# Reshaping a minibinder for lactoylglutathione lyase

Our target is lactoylglutathione lyase from Pseudomonadota: MLTDLGCTFHHIGIACRDLDAEQAYWEVLGYSLESPEFEDPIQRVRGRFLTGPGPRLELLAPSAEGSPVEGVLKRRTKMYHQAFETREFDRTLAALEDTGARRTAEPAPAIAFGGRRIVFLFLPNGNIIEIVEAA

We start from this 82-residue helical minibinder: RSLGERVFSDDDLDRILRGGLRYVRAQRRAAGDDDDDDDEELIEDVLAWARNWFENLLDYLGIDDPAVLDYAMRGIEKRARR

Modelled complex:
Amino acid sequence: MLTDLGCTFHHIGIACRDLDAEQAYWEVLGYSLESPEFEDPIQRVRGRFLTGPGPRLELLAPSAEGSPVEGVLKRRTKMYHQAFETREFDRTLAALEDTGARRTAEPAPAIAFGGRRIVFLFLPNGNIIEIVEAA
Amino acid sequence: RSLGERVFSDDDLDRILRGGLRYVRAQRRAAGDDDDDDDEELIEDVLAWARNWFENLLDYLGIDDPAVLDYAMRGIEKRARR
């Protein structure tokens, strides 16, 4: 399914409360900051991308009341979502929903991606994935 | 309309049940429980899956109103028993 829809890996999302502390330990493991910190008032998160010996990481902390990262931290989950980028955004969303995945909100522009749309989906197996619209 | 009705449409609940049934059946096959001569046992497994699944989703959405979980669970059970 995902390959046929042109989906390619983008990042693993990591929940935290303190971006400085989280980044510092990943740097011990060989990761580096990829770009300056972003804040997204729509998604209600602050975040940083790290690159290193493994997959790209997106560190995410709550930035406002109602941030979805609060629920992730409440359940003590750290690595909580995998993100895919695709040129077939609407088809990918529809295909995933046909399998029983549920969007957590309507697609919205994301500052982390220069205003490209994102959507999170909660899967029947309890995992969360993110779909990012390709440029 | 109640908050539960605003959060979960009828289409949502239909899709969630369909995906949940597929997932629960796959789990039962992997565990060696593929011989189920009682539909009630399948329904009980689906409802247990659904409760945990909705609890996690509602935590993610920041919704802690127990009436929303109750609405979703009643909706799934009603559909599963059709």
């Amino acid at each position: 399914m995902l390959t046929d829809l042109g989906c390619t890996f983008h990042h693993i999302g990591i929940a935290c409360r303190d971006l400085d502390a989280e980044q510092a330990y990943w740097e011990v493991l060989g990761y580096s900051l990829e770009s300056p910190e972003f804040e997204d008032p729509i998604q209600r998160v602050r975040g940083r991308f790290l690159t290193g010996p493994g997959p790209r990481l997106e560190l995410l902390a709550p930035s406002a009341e109602g941030s979805p990262v609060e629920g992730v931290l409440k359940r003590r989950t750290k690595m909580y979502h995998q993100a895919f980028e695709t040129r077939e955004f609407d088809r990918t969303l529809a295909a995933l929903e046909d399998t029983g995945a549920r969007r957590t909100a309507e697609p919205a522009p994301a500052i982390a991606f220069g205003g490209r749309r994102i959507v999170f989906l909660f899967l029947p197996n309890g995992n969360i994935i993110e779909i990012v619209e390709a440029a | 309309r109640s908050l539960g009705e605003r959060v979960f449409s009828d289409d949502d609940l239909d899709r969630i049940l369909r995906g949940g049934l597929r997932y629960v059946r796959a789990q039962r096959r992997a565990a060696g429980d593929d011989d189920d001569d009682d539909d009630e046992e399948l329904i009980e497994d689906v409802l247990a899956w659904a409760r945990n699944w909705f609890e996690n989703l509602l935590d993610y959405l920041g919704i802690d109103d127990p009436a929303v979980l109750d609405y979703a669970m009643r909706g799934i059970e009603k559909r599963a028993r059709r």

Let's look at the site. The target offers a hydrophobic patch around F122, L123, P124 and I128. On one side lie acidic E97 and D98 and a loop carrying G100, R102 and T104; on the other is a helix bearing V72, K74 and R75. All the structures and binding effects we discuss are predicted, not measured.

Each variant is built on the best design so far, which we call the template. Substituted residues always belong to the binder, and the partners they touch to the target.

## G19M/N56E/L57M/D59Q

We begin with G19, in helix 2, which grazes target T99, G100 and P124. In helix 3, N56 hydrogen-bonds to R75, both N56 and L57 touch F122, and D59 forms salt bridges with K74 and R75.

The combination is predicted to be very harmful. The model cannot place this binder reliably, so we have no new contacts to read and cannot single out a culprit.

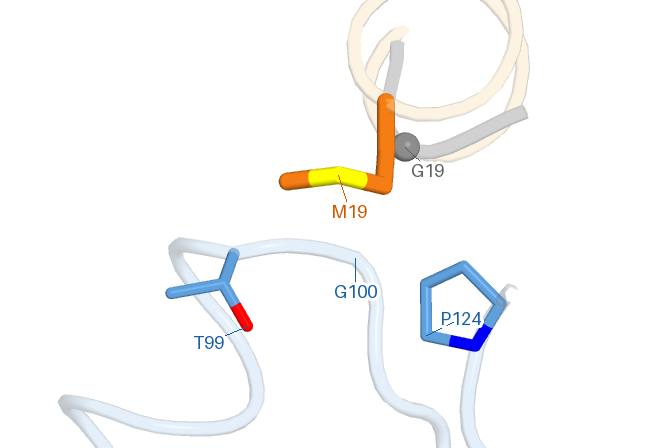
G19M beside target T99, G100 and P124, with the old residue in gray, the new one in orange and the target's in blue. Throughout, dashed lines are the polar contacts of just the one model drawn; the text follows the consensus of the predictions, so the two can differ.

## R15N/N56Q

R15, in helix 2, rests against target E97, while N56 lies against F122 and hydrogen-bonds to R75. This pair comes out ahead in the prediction and becomes our template.

N15 now hydrogen-bonds to the backbone of target E97 and A101. Q56 keeps both neighbors but gives up the hydrogen bond. A short amide may suit that exposed backbone, although either substitution could supply the gain.

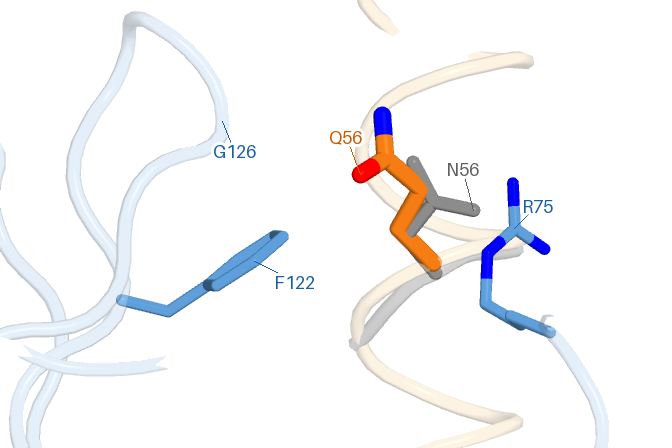
N56Q with target R75, F122 and G126.

## F8Y/Y23R/W53K/E55R

F8, in a binder loop, touches target R102, and Y23 meets P124 and N125. W53 sits against R102, F122, L123 and P124, hydrogen-bonding to the L123 backbone, while E55 just brushes R75.

By the model, this variant is far less likely to bind, and no dependable arrangement emerges. Putting lysine's charge on a hydrophobic patch is a plausible cause, but the other substitutions may contribute.

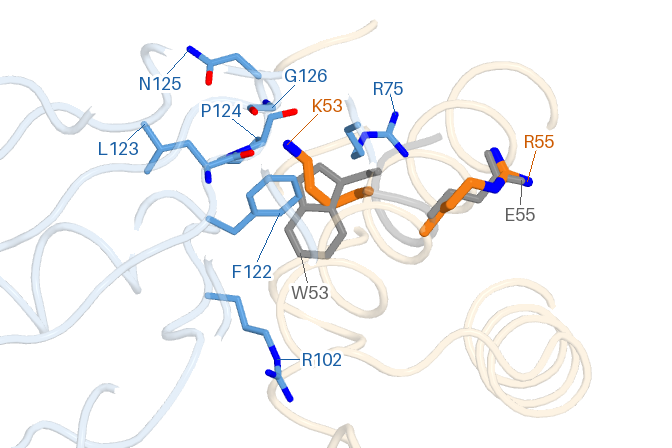
W53K and E55R laid onto the template's pose, near target R75, R102, F122, L123 and P124.

## L57W

Now take a single substitution in helix 3, where L57 leans on target F122. Tryptophan is predicted to destabilize the complex greatly.

W57 reaches R102 as well as F122, yet binder N15 loses its hydrogen bonds and W53 loses contact with target L123. The larger ring probably forces its neighbors out of position, so a local gain can carry a wider cost.

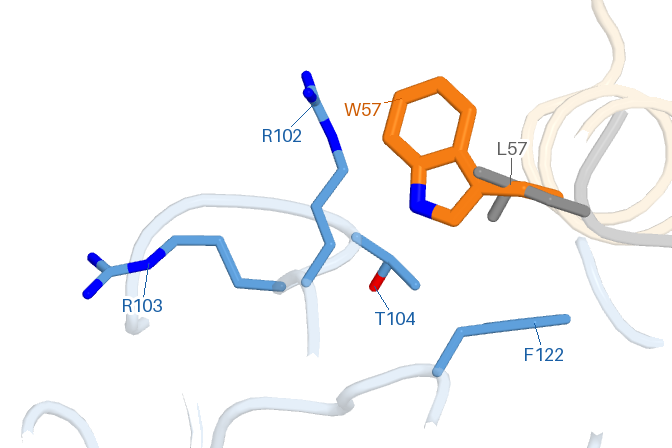
L57W among target R102, R103, T104 and F122.

## V7W

V7, in helix 1, hydrogen-bonds to target R102 through its own backbone. The substitution is computed to be unfavorable. W7 keeps that same bond, which needs no particular side chain, and the contacts leave the setback unexplained.

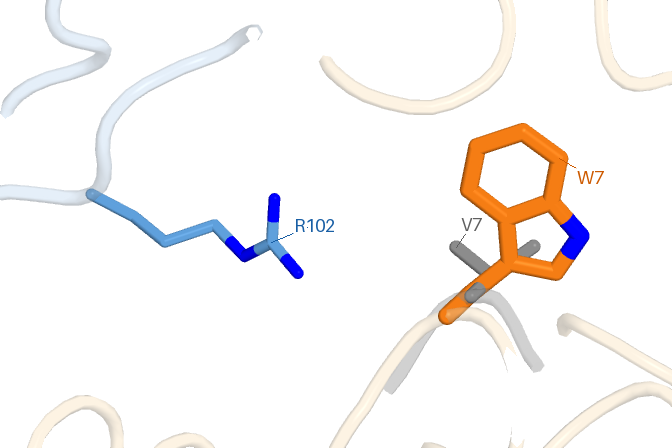
V7W beside target R102.

## F8W

Next door, the ring of F8 lies against target R102. Enlarging it is predicted to be harmful.

W8 still touches R102, but binder N15 loses its hydrogen bonds and Y60 parts from target Y80. Accommodating the extra bulk may shift the whole binder.

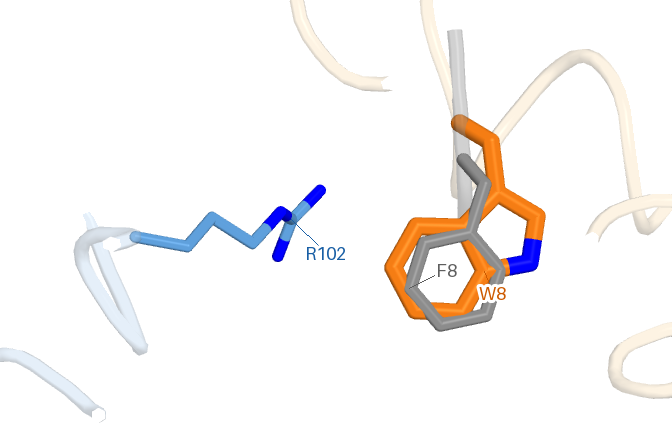
F8W beside target R102.

## D12N/R22Q/E55Y/Y60F

D12, in helix 2, forms a salt bridge with target R102. R22 skims D98 and T99, E55 skims R75, and Y60, in helix 3, contacts P68, V72, Y80, T104 and I128. This variant comes out far behind in the prediction.

N12 offers R102 only a hydrogen bond, Q22 and Y55 find no stable partner, and F60 loses Y80. Binder F8 also leaves R102. A looser hold on that arginine may matter, though no substitution is isolated here.

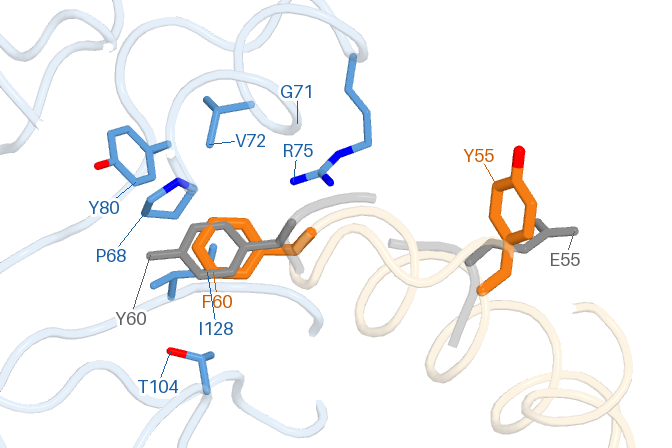
Y60F and E55Y with target P68, V72, R75, Y80, T104 and I128.

## N15Y

Back to N15, whose amide bonds to the backbone of target E97 and A101. Tyrosine here is computed to be strongly unfavorable.

Y15 makes only a glancing contact with G100. The long, rigid side chain presumably cannot put its polar group where the amide sits.

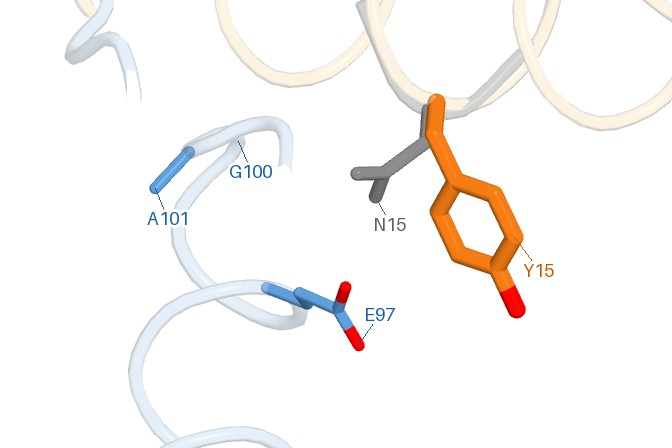
N15Y near target E97, G100 and A101.

## G19F

Here G19 changes alone. Recall that it has no side chain and only grazes target T99, G100 and P124. Phenylalanine makes the design much less likely to bind, by the model.

F19 presses against D98, T99 and G100, but binder N15 loses its hydrogen bonds, and binder R18 its salt bridge to target D98. The ring seems to act as a wedge where helix 2 needs a close approach.

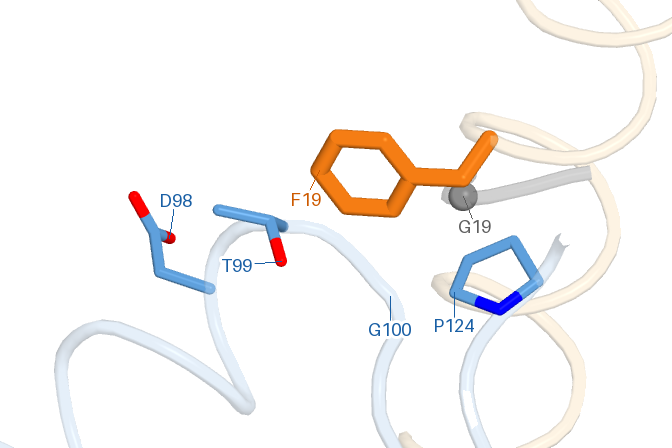
G19F with target D98, T99, G100 and P124.

## D12E/G19S/Y60V/L61I

D12 pairs with target R102, and G19 lies close to T99, G100 and P124. Y60 spans the surface from P68 to I128, while L61 touches T104. Together, the substitutions are predicted to destabilize the complex severely.

E12 keeps the salt bridge, I61 keeps T104, and V60 reaches only T104 and I128. S19 makes little contact, and binder N15 and R18 lose the same bonds as with G19F. That echo suggests crowding at position 19, without proving it.

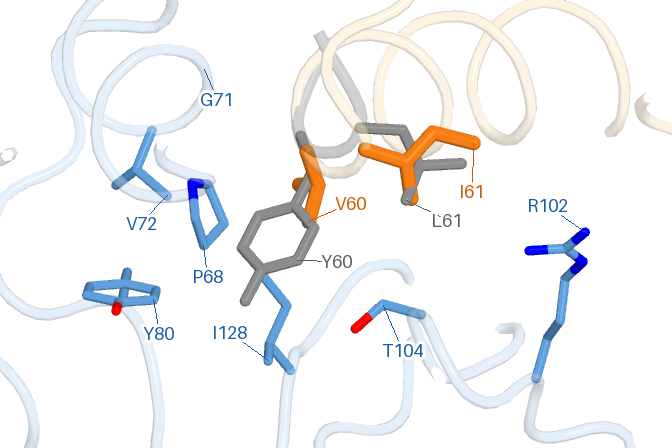
Y60V and L61I with target P68, V72, Y80, R102, T104 and I128.

## D12A/W49Q/D59V/L61E

D12 and D59 supply salt bridges, the first to target R102 and the second to K74 and R75. W49 covers P124 and bonds to its backbone, and L61 meets T104. The prediction puts this variant far behind.

Those salt bridges vanish, although V59 still touches R75. Q49 preserves the hydrogen bond without the ring's packing, and A12 and E61 scarcely reach their partners. Losses of charge pairing and hydrophobic contact probably add up.

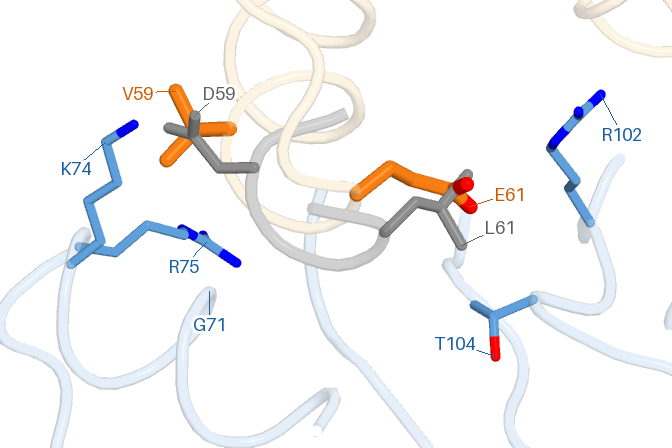
D59V and L61E near target K74, R75, R102 and T104.

## N15D/R18A

Both positions face the target's acidic edge: N15 bonds to the E97 and A101 backbone, and R18 holds D98 by a salt bridge and a hydrogen bond. The pair is predicted to be harmful.

Neither new residue keeps a lasting contact, though binder R22 picks up the D98 backbone. Adding a negative charge and removing a positive one likely suits this acidic neighborhood poorly.

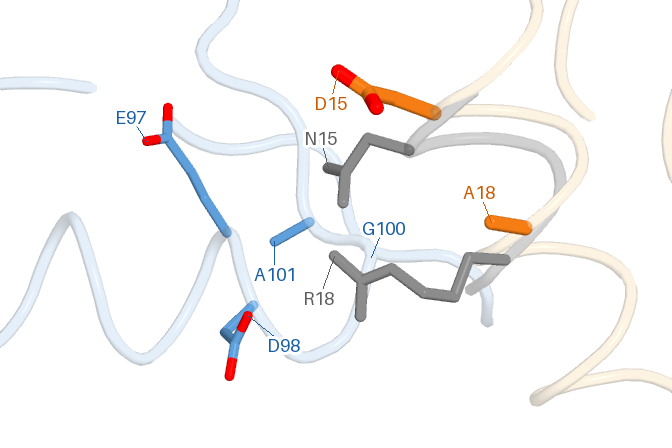
N15D and R18A with target E97, D98, G100 and A101.

## L17H/E41A/W53F/L61M

Our template is still R15N/N56Q. Its L17 and E41 have no regular target partner, and L61 touches T104. W53 contacts R102, F122, L123 and P124 and bonds to the L123 backbone. This set is computed to be favorable, and we carry it all forward.

F53 keeps the same neighbors without the hydrogen bond, so that bond appears dispensable. M61 stays on T104, and H17 and A41 remain off the interface. Binder D12 and I16 settle against R102, while N15 nestles against E97 and loses its bond to A101. A smaller ring may allow closer seating, but we cannot apportion the credit from this variant.

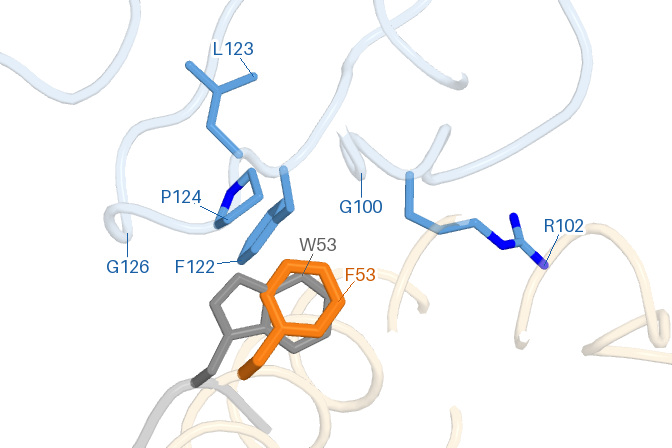
W53F among target R102, F122, L123 and P124.

## Y23E

In helix 2 of the new template, Y23 lies across target P124 and N125. Glutamate is predicted to be harmless but no real help, so we keep tyrosine.

E23 touches the same residues, which suggests that this contact does not require an aromatic ring.

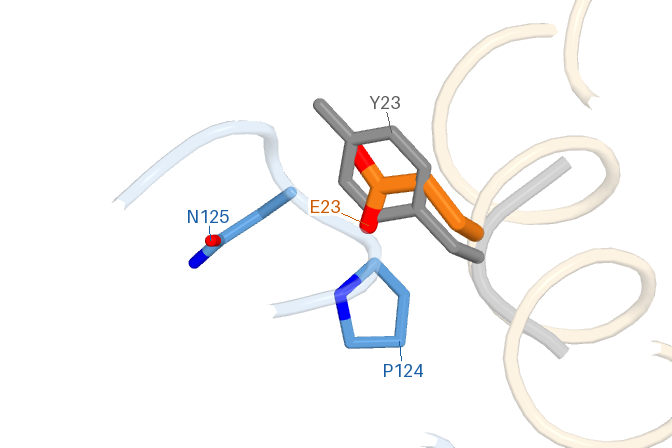
Y23E beside target P124 and N125.

## F8M/D12Q/Y23H/D59Q

F8 and D12 both contact target R102, D12 with a salt bridge. Y23 meets P124 and N125, and D59 pairs with R75. The model makes this variant less likely to bind.

M8, Q12 and H23 keep their neighbors, and Q59 hydrogen-bonds to R75. What disappears is the charge pairing with both arginines, a likely explanation, though the other substitutions could share the blame.

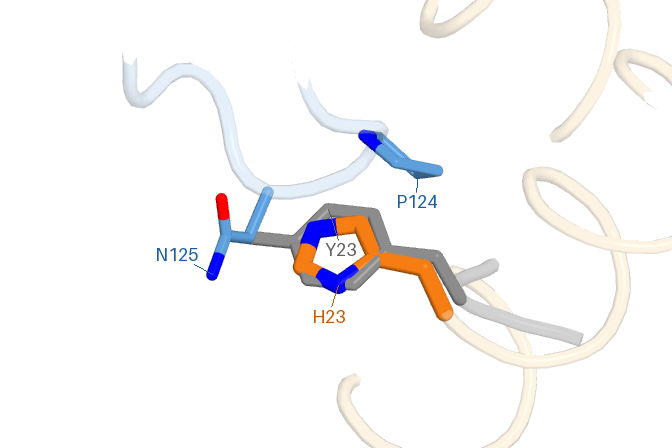
Y23H beside target P124 and N125.

## M61L

M61 rests on target T104, and this substitution restores the starting leucine. The reversal is computed to be unfavorable.

L61 still touches T104, but binder L57 loses that residue and N15 no longer lies snugly against E97. Flexible, unbranched methionine may let the helices settle better. Here we do have isolated evidence that M61 contributes in this template.

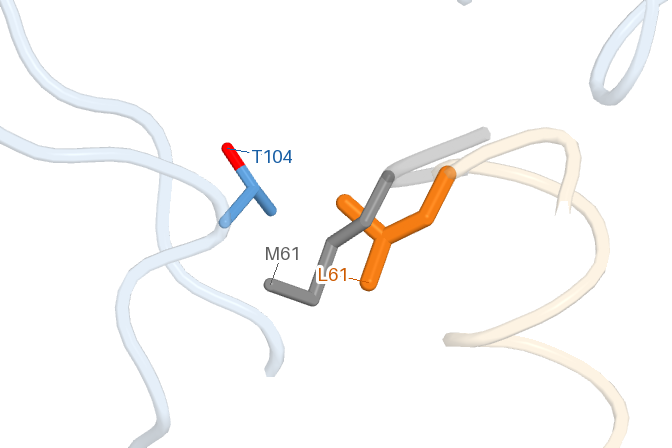
M61L beside target T104.

## I16N/Q56W

I16, in helix 2, lies against target R102, and Q56 against F122. This variant comes out behind in the prediction.

W56 spreads over G71, V72, R75, F122 and I128, while N16 trades R102 for a hydrogen bond to the G100 backbone. Binder Y60 loses target F120. Either the loss of isoleucine's nonpolar contact or crowding by tryptophan could outweigh the added surface.

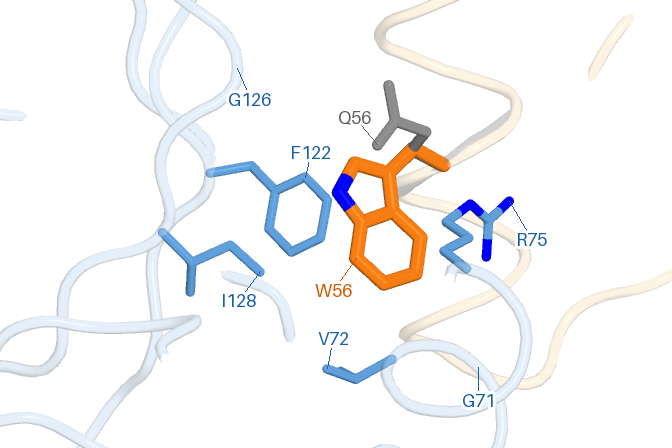
Q56W with target G71, V72, R75, F122 and I128.

## Y60L

Y60 now contacts target P68, V72, T104, F120, F122 and I128. Leucine is predicted to stabilize the complex, and this variant becomes the template.

L60 touches only T104, F122 and I128. The contacts alone do not explain the gain; perhaps a compact aliphatic side chain fits this patch with less strain and no hydroxyl to bury.

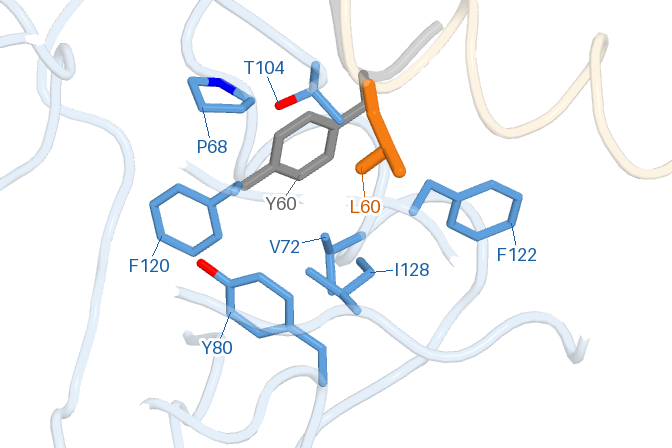
Y60L among target P68, V72, T104, F120, F122 and I128.

## The design we arrive at

The best design overall carries R15N/L17H/E41A/W53F/N56Q/Y60L/L61M. It comes out far ahead of the start in the prediction, with a confidently modelled interface.

Here is its sequence: RSLGERVFSDDDLDNIHRGGLRYVRAQRRAAGDDDDDDDEALIEDVLAWARNFFEQLLDLMGIDDPAVLDYAMRGIEKRARR

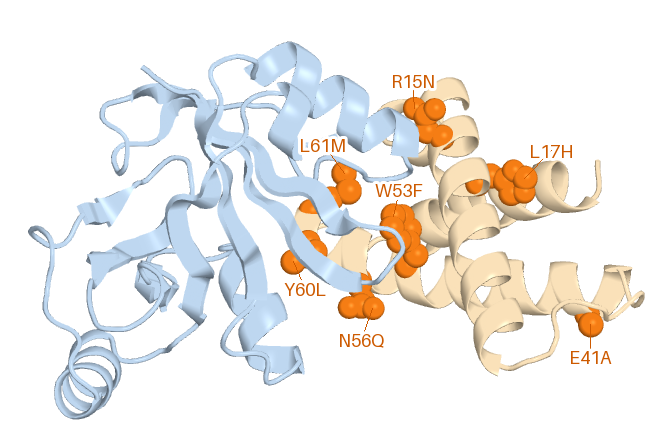
The final complex, with the target in pale blue, the binder in pale orange and side chains that differ from the start as orange spheres.

## What this target wants from a binder

The predictions favor a well-fitted hydrophobic face on binder helix 3. W49 covers target P124, F53 lies across F122 to P124, and L57, L60 and M61 together meet F122, T104 and I128. Single substitutions support leucine over tryptophan at 57, leucine over tyrosine at 60, and methionine over leucine at 61. F53 and Q56 are supported only as parts of combinations.

Around that face, the favored designs keep acidic residues opposite the target's basic ones: D12 at R102, and D59 at K74 and R75. Every variant that removes these charges falls behind, though always with other substitutions present. Target R102 also receives nonpolar contacts from binder F8 and I16 and a backbone hydrogen bond from V7.

On binder helix 2, the predictions favor a small, neutral amide at 15 and glycine at 19, while position 23 tolerates glutamate. They argue against tryptophan at 7, 8 or 57 and against aromatic rings at 15 or 19. So when a larger side chain reaches more of this target, check what the rest of the binder gives up to make room.